# A helical minibinder against Bacillus subtilis YkoJ

The starting design is an 80-residue minibinder that lays two lysine-rich helices across the acidic strands of YkoJ, an uncharacterized protein from Bacillus subtilis. All structures and binding changes described here are computational predictions, not observations.

Target sequence: TENNENRQASSKTDALTEQEAEAIAKTVVDGTVEDIDRDLYNGKEVYEVEIEKEGEDYDVYVDIHTKQALNDPLKEKAEQVAITKEEAEEIALKQTGGTVTESKLDEDDGAYIYEMEIQTKQGTETEFEISAKDGRIIKQEIDD

Starting binder: LRKILKKIAKKILIIIKKILKKIKKRIVARLKKINGINKEIVFKLKQIVKKILKKIYNIFKNRLKRIVKKIVKIHKKLKQ

Co-folded model of the target and the binder:
């Protein structure tokens, strides 16, 4: 009958759920999901899953129909970063000695910089900014 | 003192980030309600909004970092 024609449950059975999209996105970026939204990305219906990891926000786009992640933001980031966090720390420690108390990779307009703080044995703290591309010391500021 | 001030600054930045994310959501919701708007344009505008809000967040982060340094420097001079 016409009552059974209104069983539009079929539209509910063919779409990727938010929970499923979050799970898929976490396989790409292993962090904390902060938000999820539906978008049209390059002509494809997606969930945009925002994941926070180590103080950075990443967007993973999961195709609702193929159930596949369409990007890998950690891989994209790694292609722009030529030195490791450990290498940047060694560069800074050669300048002052001491102990690294904070170390973080940050980004502005596609430029990646290691921001770090070193505590010297004299009790001073030195802030460094080191280019992730080539290891150049961009900033060295002693807090005395 | 430095550890205490950095903890306060981190808490302030968490609040600022939450406010900026709420602003992002309100802007995007309004963009999606525009009659006849192309969904590809909405996506592009959303990315522009995210970029602007990230720059605003970085300005707050850098200014808080400078404030912490100035307070610690003044405190050290007063103790000497």
């Amino acid at each position: 009958t016409e009552n059974n024609e209104n069983r539009q449950a079929s539209s509910k059975t063919d779409a990727l759920t938010e929970q499923e999209a979050e799970a898929i996105a976490k396989t790409v970026v292993d962090g904390t999901v902060e938000d999820i939204d539906r978008d049209l990305y390059n002509g494809k219906e997606v969930y945009e899953v925002e994941i926070e990891k180590e103080g950075e926000d990443y967007d993973v786009y999961v195709d609702i129909h193929t159930k596949q992640a369409l990007n890998d933001p950690l891989k994209e980031k790694a292609e722009q970063v030529a030195i490791t966090k450990e290498e940047a720390e060694e560069i800074a420690l050669k300048q002052t000695g001491g102990t690294v108390t904070e170390s973080k990779l940050d980004e502005d307009d596609g430029a990646y910089i290691y921001e770090m703080e070193i505590q010297t044995k004299q009790g001073t703290e030195t802030e460094f900014e080191i280019s992730a591309k080539d290891g150049r010391i961009i900033k060295q500021e002693i807090d005395d | 003192l430095r550890k205490i001030l950095k903890k306060i600054a981190k808490k302030i930045l968490i609040i600022i980030k939450k406010i900026l994310k709420k602003i992002k959501k309100r802007i995007v919701a309004r963009l999606k309600k525009i009659n006849g708007i192309n969904k590809e344009i909405v996506f592009k505008l959303k990315q522009i909004v995210k970029k602007i809000l990230k720059k605003i967040y970085n300005i707050f982060k850098n200014r808080l970092k400078r404030i912490v340094k100035k307070i610690v420097k003044i405190h050290k001079k007063l103790k000497q």

Most contacts are salt bridges, though binder Phe43 rests against target Asp39, Tyr41 and Tyr61. Swapped residues always belong to the binder, and each variant builds on the best design so far.

## Contacts along both helices

The first variant swaps Lys32 to Arg and Lys61 to Arg. Lys32, in helix 1, meets target Asp37 and the Arg38 backbone, while Lys61, in helix 2, pairs with target Asp106 and Glu115. Predicted binding is about the same, so neither is kept. Arg32 adds a bridge to target Asp39, but Arg61 nears target Lys104, where repulsion may offset a gain.

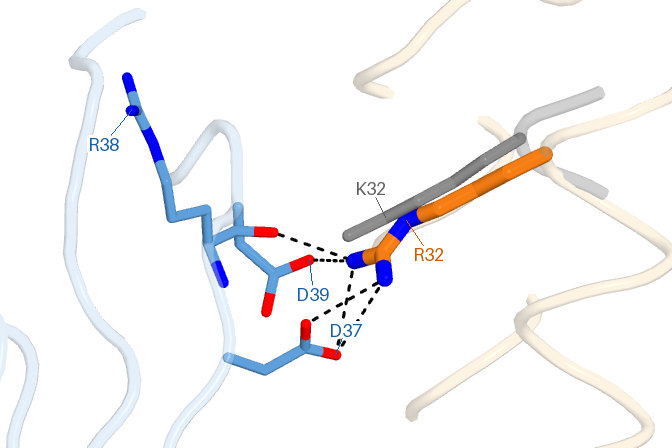
Lys32 to Arg beside target Asp37, Arg38 and Asp39, with the old side chain gray, the new orange and target residues blue. Throughout, dashed lines are the polar contacts of just the one model drawn; the discussion ignores those that don't recur across predictions.

Lys39 to Leu and Lys55 to Asn alter helix 2, where Lys39 leans on target Leu40 and Lys55 grazes target Asp109. The calculation probably disfavors the pair. Leu39 still touches Leu40, but helix 1 loses polar contacts, and less positive charge may suit this acidic surface poorly.

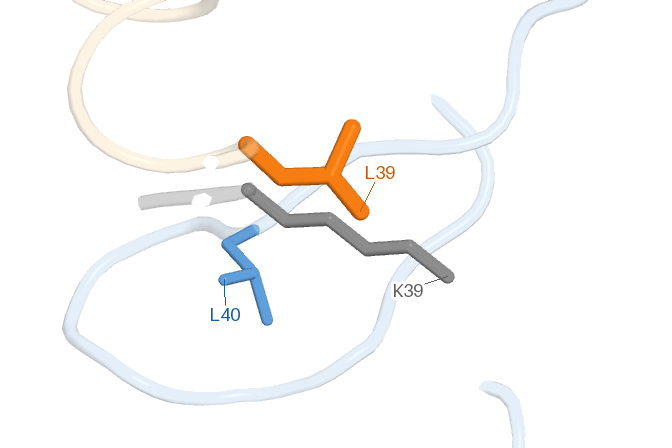
Lys39 to Leu beside target Leu40.

Next come Lys21 to Leu, Lys65 to Asn and Lys69 to Glu. Lys21 bridges target Glu34, Glu50 and Asp57, Lys65 bridges Glu115 and Glu127, and Lys69 bridges Glu127 and Glu141. The calculation shows little preference, and the start stays. Leu21 rests on target Asp35, while the other two lose steady contact. The binder shifts and forms bridges elsewhere, which may compensate.

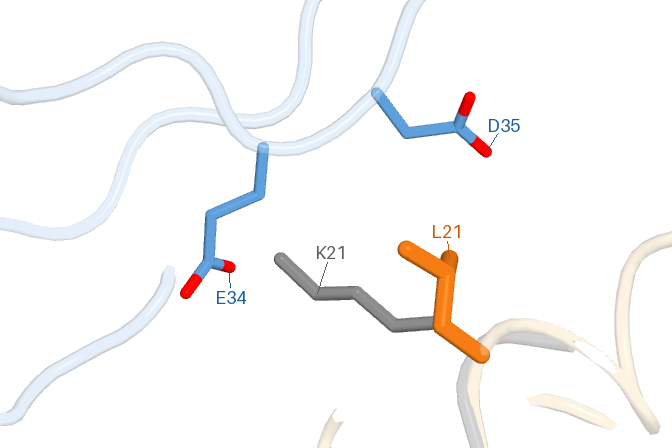
Lys21 to Leu near target Glu34 and Asp35, with the old binder overlaid on the new pose.

Glu40 to Thr, Lys46 to Ser and Lys65 to His all fall in helix 2. Glu40 touches target Leu40 and the Gly43 backbone, Lys46 bridges target Asp37, Asp39 and Glu48, and Lys65 holds its two glutamates. The variant is predicted to weaken binding greatly. No reliable placement emerges, possibly because serine is too short and lacks the charge to replace Lys46.

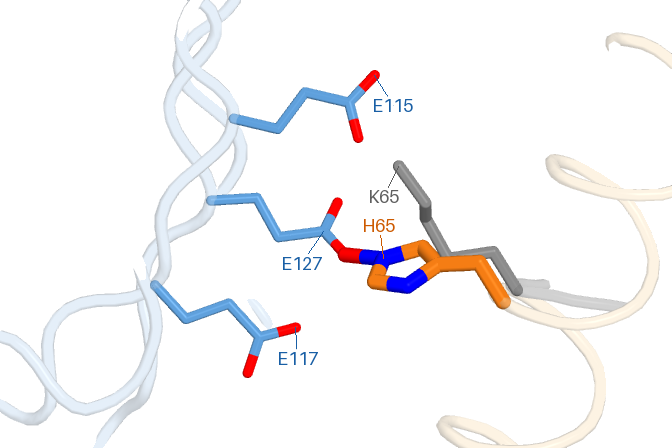
Lys65 to His with target Glu115, Glu117 and Glu127.

Lys10 to His, at a position without steady contact, accompanies Lys61 to Arg and Lys65 to His, where both lysines share target Glu115. This set is disfavored by the calculation. The binder shifts, Arg61 turns to target Asp108, and neither histidine finds a partner. Losing bridges here and at binder Arg2 and Lys6 may be the cost.

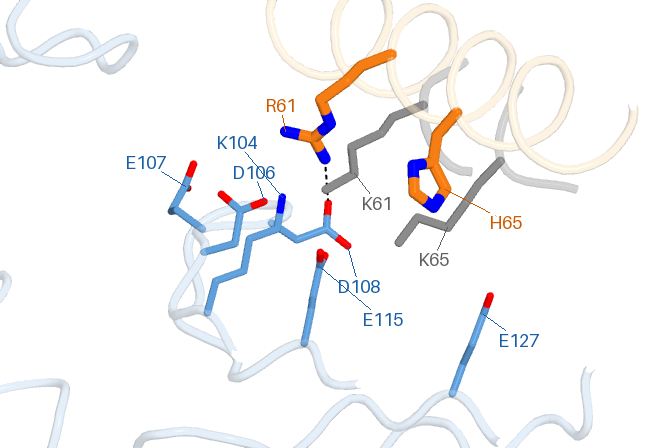
Lys61 to Arg and Lys65 to His near target Asp106, Asp108, Glu115 and Glu127.

Lys24 to Asn and Lys69 to His replace the partners of target Asp35 and Glu50, and of Glu127 and Glu141, respectively. Binding is predicted to weaken. His69 hydrogen-bonds to target Asp143, but Asn24 holds nothing, suggesting that a short, neutral amide cannot serve those two acids.

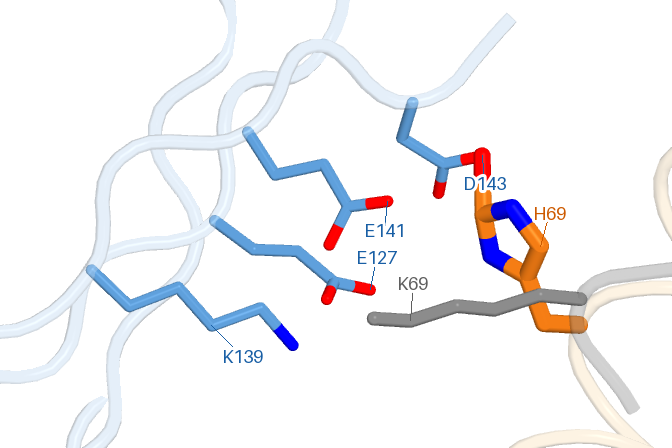
Lys69 to His among target Glu127, Lys139, Glu141 and Asp143.

## Helix 1, the loop and the adjoining stretch of helix 2

Ile4 to Lys, Ile37 to Leu in the loop, and Ile41 to Gln change residues with no lasting target contact. Computed binding hardly moves, and the swaps are dropped. The replacements make no steady contact either, which likely explains the indifference.

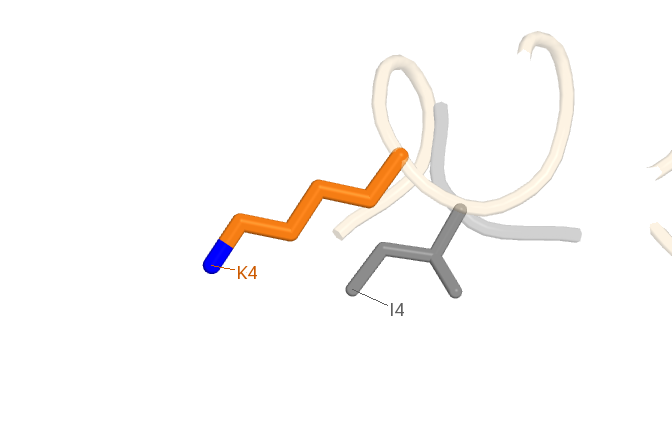
Ile4 to Lys, with no target residue close enough to show.

Lys21 to Arg and Lys32 to Arg retain the charges facing target Glu34, Glu50 and Asp57, and target Asp37, respectively. The calculation slightly favors the pair, making this the best design so far. Arg21 gives up Glu50 but lies against Glu34, Arg32 again adds Asp39, and binder Gln47 gains a hydrogen bond to target Glu48. Arginine's broad guanidinium group may suit these clustered acids, though neither swap is tested alone.

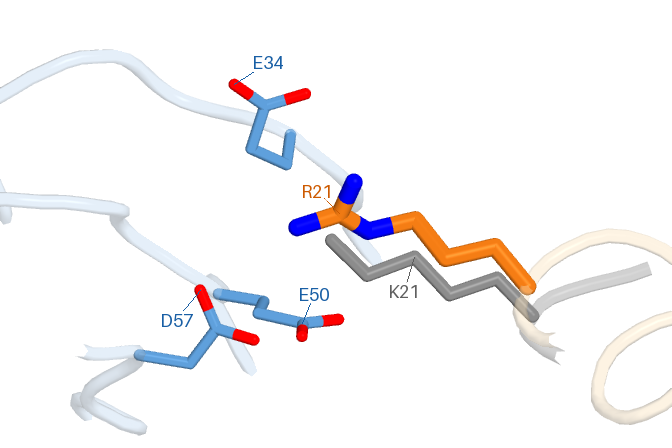
Lys21 to Arg with target Glu34, Glu50 and Asp57.

On that background come Glu40 to Gln, Gln47 to Val and Asn58 to Arg. Glu40 holds target Leu40 and Gly43, Gln47 bonds to Glu48, and Asn58 brushes Asp108. The prediction is weaker binding. Arg58 bridges target Glu107 and Asp108, but Gln40 only skims the surface and Val47 disengages. The lost hydrogen bonds may outweigh the new bridges.

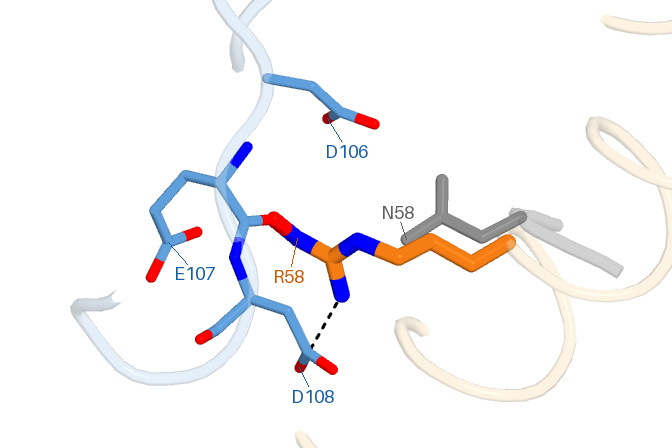
Asn58 to Arg beside target Asp106, Glu107 and Asp108.

Arg32 to Asn changes the partner of target Asp37 and Asp39, and Glu40 to Thr changes that of Leu40 and Gly43. The calculation disfavors this variant. Asn32 retains only a hydrogen bond to Asp37, Thr40 loses contact, and binder Phe43 leaves both target tyrosines. The shorter side chains seem to loosen this whole end.

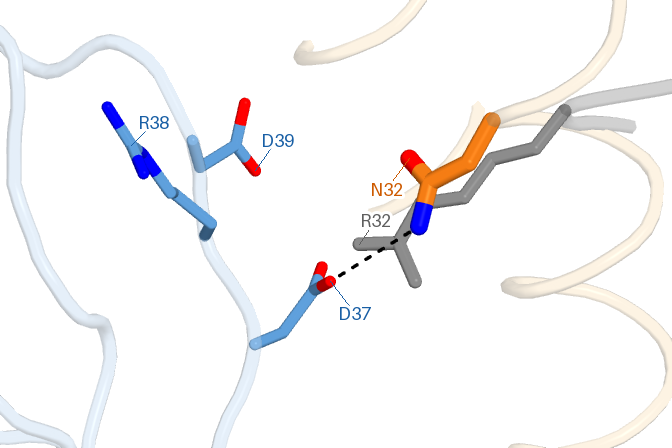
Arg32 to Asn beside target Asp37, Arg38 and Asp39.

Another variant combines Lys6 to Tyr, Lys24 to Gln and Lys50 to Arg. Lys6 now bridges target Glu102 and Glu117, Lys24 bridges Asp35 and Glu50, and Lys50 bridges Glu48 and Asp59. It is strongly disfavored by the calculation. Arg50 adds target Glu50, but Tyr6 only hydrogen-bonds to Glu117 and Gln24 scarcely reaches Glu50. Removing two charges from helix 1 is the likelier cause.

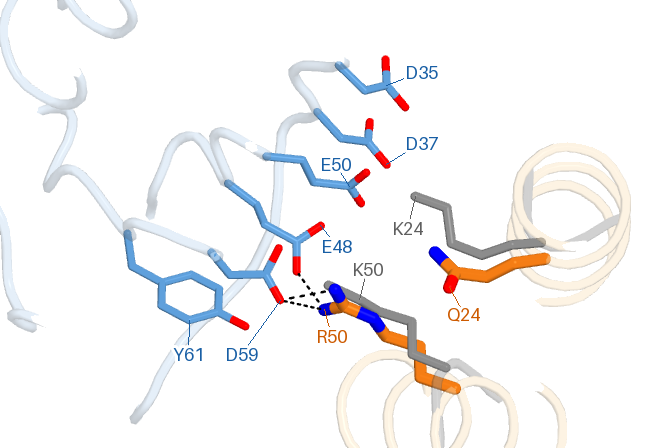
Lys50 to Arg and Lys24 to Gln near target Asp35, Glu48, Glu50 and Asp59.

## Helix 2 and its neighbors across the strands

Lys33 to Ala, Lys39 to Met and Lys61 to Arg replace, in turn, an unengaged residue, one resting on target Leu40 and one bridging target Asp106. They are predicted to weaken binding slightly. Met39 keeps Leu40, and Arg61 adds target Glu115 but again approaches Lys104. Reduced positive charge may tip the balance.

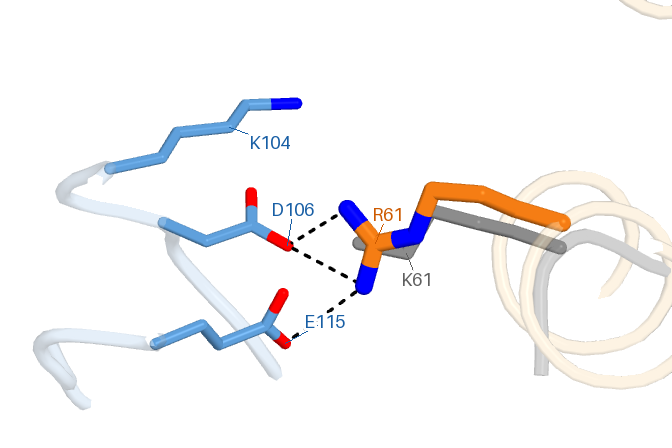
Lys61 to Arg with target Lys104, Asp106 and Glu115.

Arg2 to Ala, Gln47 to Leu and Asn58 to Arg involve a bridge to target Glu125, a hydrogen bond to Glu48 and a glancing contact with Asp108. Predicted binding stays level, so none is retained. Ala2 disengages and Leu47 grazes target Tyr61, while Arg58 bridges target Asp106 and Glu115, perhaps balancing the losses.

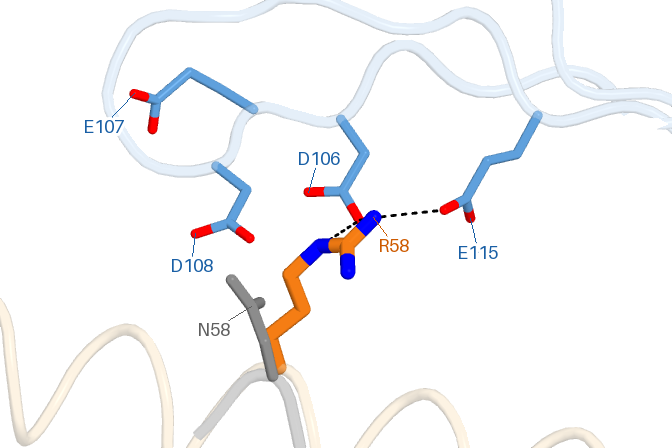
Asn58 to Arg among target Asp106, Glu107, Asp108 and Glu115.

Lys24 to Arg, facing target Asp35 and Glu50, joins Lys39 to Met, on target Leu40, and His75 to Tyr, which has no steady partner. The calculation disfavors them. Arg24 keeps both bridges, Met39 additionally touches target Asp39, and Tyr75 stays free. These local contacts do not explain the result, although binder Arg2, Lys6 and Arg21 lose bridges.

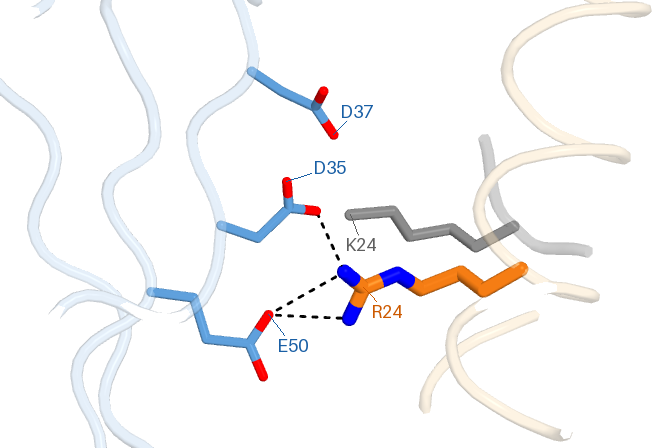
Lys24 to Arg near target Asp35, Asp37 and Glu50.

Phe43 to Lys replaces the ring against target Asp39, Tyr41 and Tyr61, while Lys50 to Tyr replaces the charge between target Glu48 and Asp59. Binding is predicted to weaken sharply, and the binder cannot be placed with confidence. Each side chain plausibly mismatches its patch, but their effects cannot be separated.

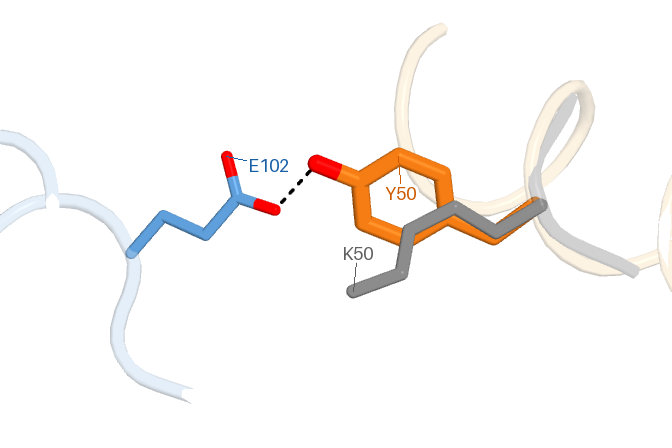
Lys50 to Tyr with target Glu102, the old binder overlaid on the new pose.

Lys39 to Arg, against target Leu40, is paired with Ile59 to Phe, at a position lacking steady contact. The variant is slightly favored by the calculation, and both swaps carry forward. Arg39 keeps Leu40 and adds a bridge to target Glu45. Phe59 remains unengaged, so Arg39 seems the likelier contributor, though it is not isolated.

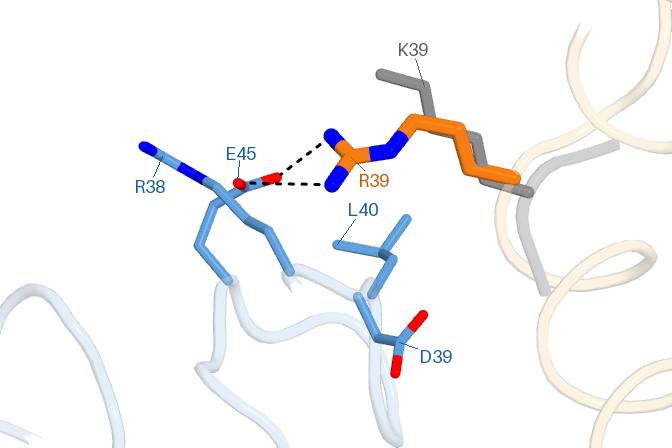
Lys39 to Arg with target Arg38, Asp39, Leu40 and Glu45.

Lys25 to His, Lys61 to Arg and Asn62 to Lys follow. Lys25 bridges target Asp35, Lys61 bridges target Asp106, and Asn62 has no steady partner. The set is predicted to strengthen binding and is kept. His25 hydrogen-bonds to Asp35 and rests against it, Arg61 adds target Glu115, and Lys62 brushes Glu115 and Glu129. Binder Arg21 also settles onto Asp35 and the Glu34 backbone. That closer fit may help, since earlier variants containing Arg61 bring no gain.

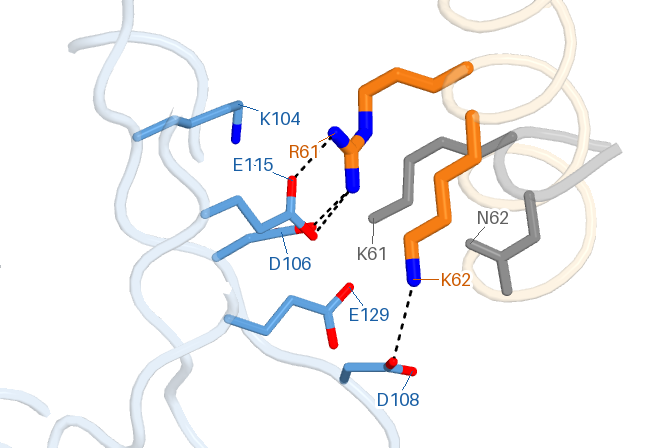
Lys61 to Arg and Asn62 to Lys near target Asp106, Glu115 and Glu129.

## The whole interface

This last variant is the overall best and is predicted to bind far more strongly than the start. It carries Arg21, His25, Arg32, Arg39, Phe59, Arg61 and Lys62.

Final binder: LRKILKKIAKKILIIIKKILRKIKHRIVARLRKINGINREIVFKLKQIVKKILKKIYNFFRKRLKRIVKKIVKIHKKLKQ

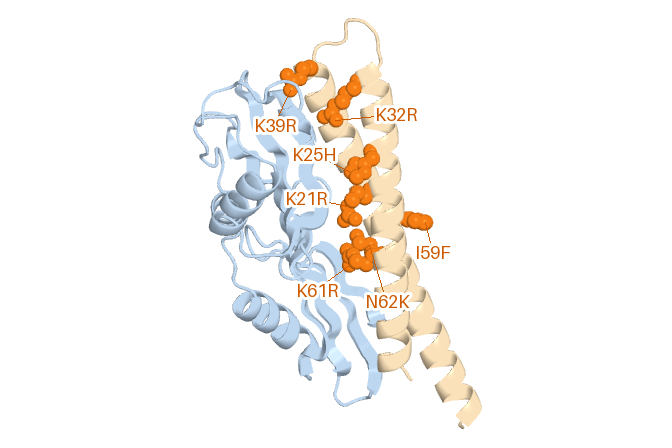
The final complex, with the target pale blue, the binder pale orange and changed side chains as orange spheres.

The predictions favor long, positive side chains along YkoJ's acidic strands. In helix 1, that means Arg21 at target Glu34, Lys24 between Asp35 and Glu50, and Arg32 across Asp37 and Asp39, with histidine fitting at binder position 25. In helix 2, Arg39 reaches target Glu45, Lys46 and Lys50 cover the acids around Glu48, and Arg61 meets Asp106 and Glu115. Alongside these charges, the predictions favor keeping binder Phe43 against the target tyrosines and binder Glu40 at the Gly43 backbone.

Because the swaps come in groups, cautions about single positions are inferences. Every variant altering binder position 24, 40, 43, 46 or 50 is disfavored, even when arginine replaces lysine. Stripping positive charge is also best avoided, although losses at positions 2, 21, 65 and 69 are tolerated in variants that form new bridges elsewhere.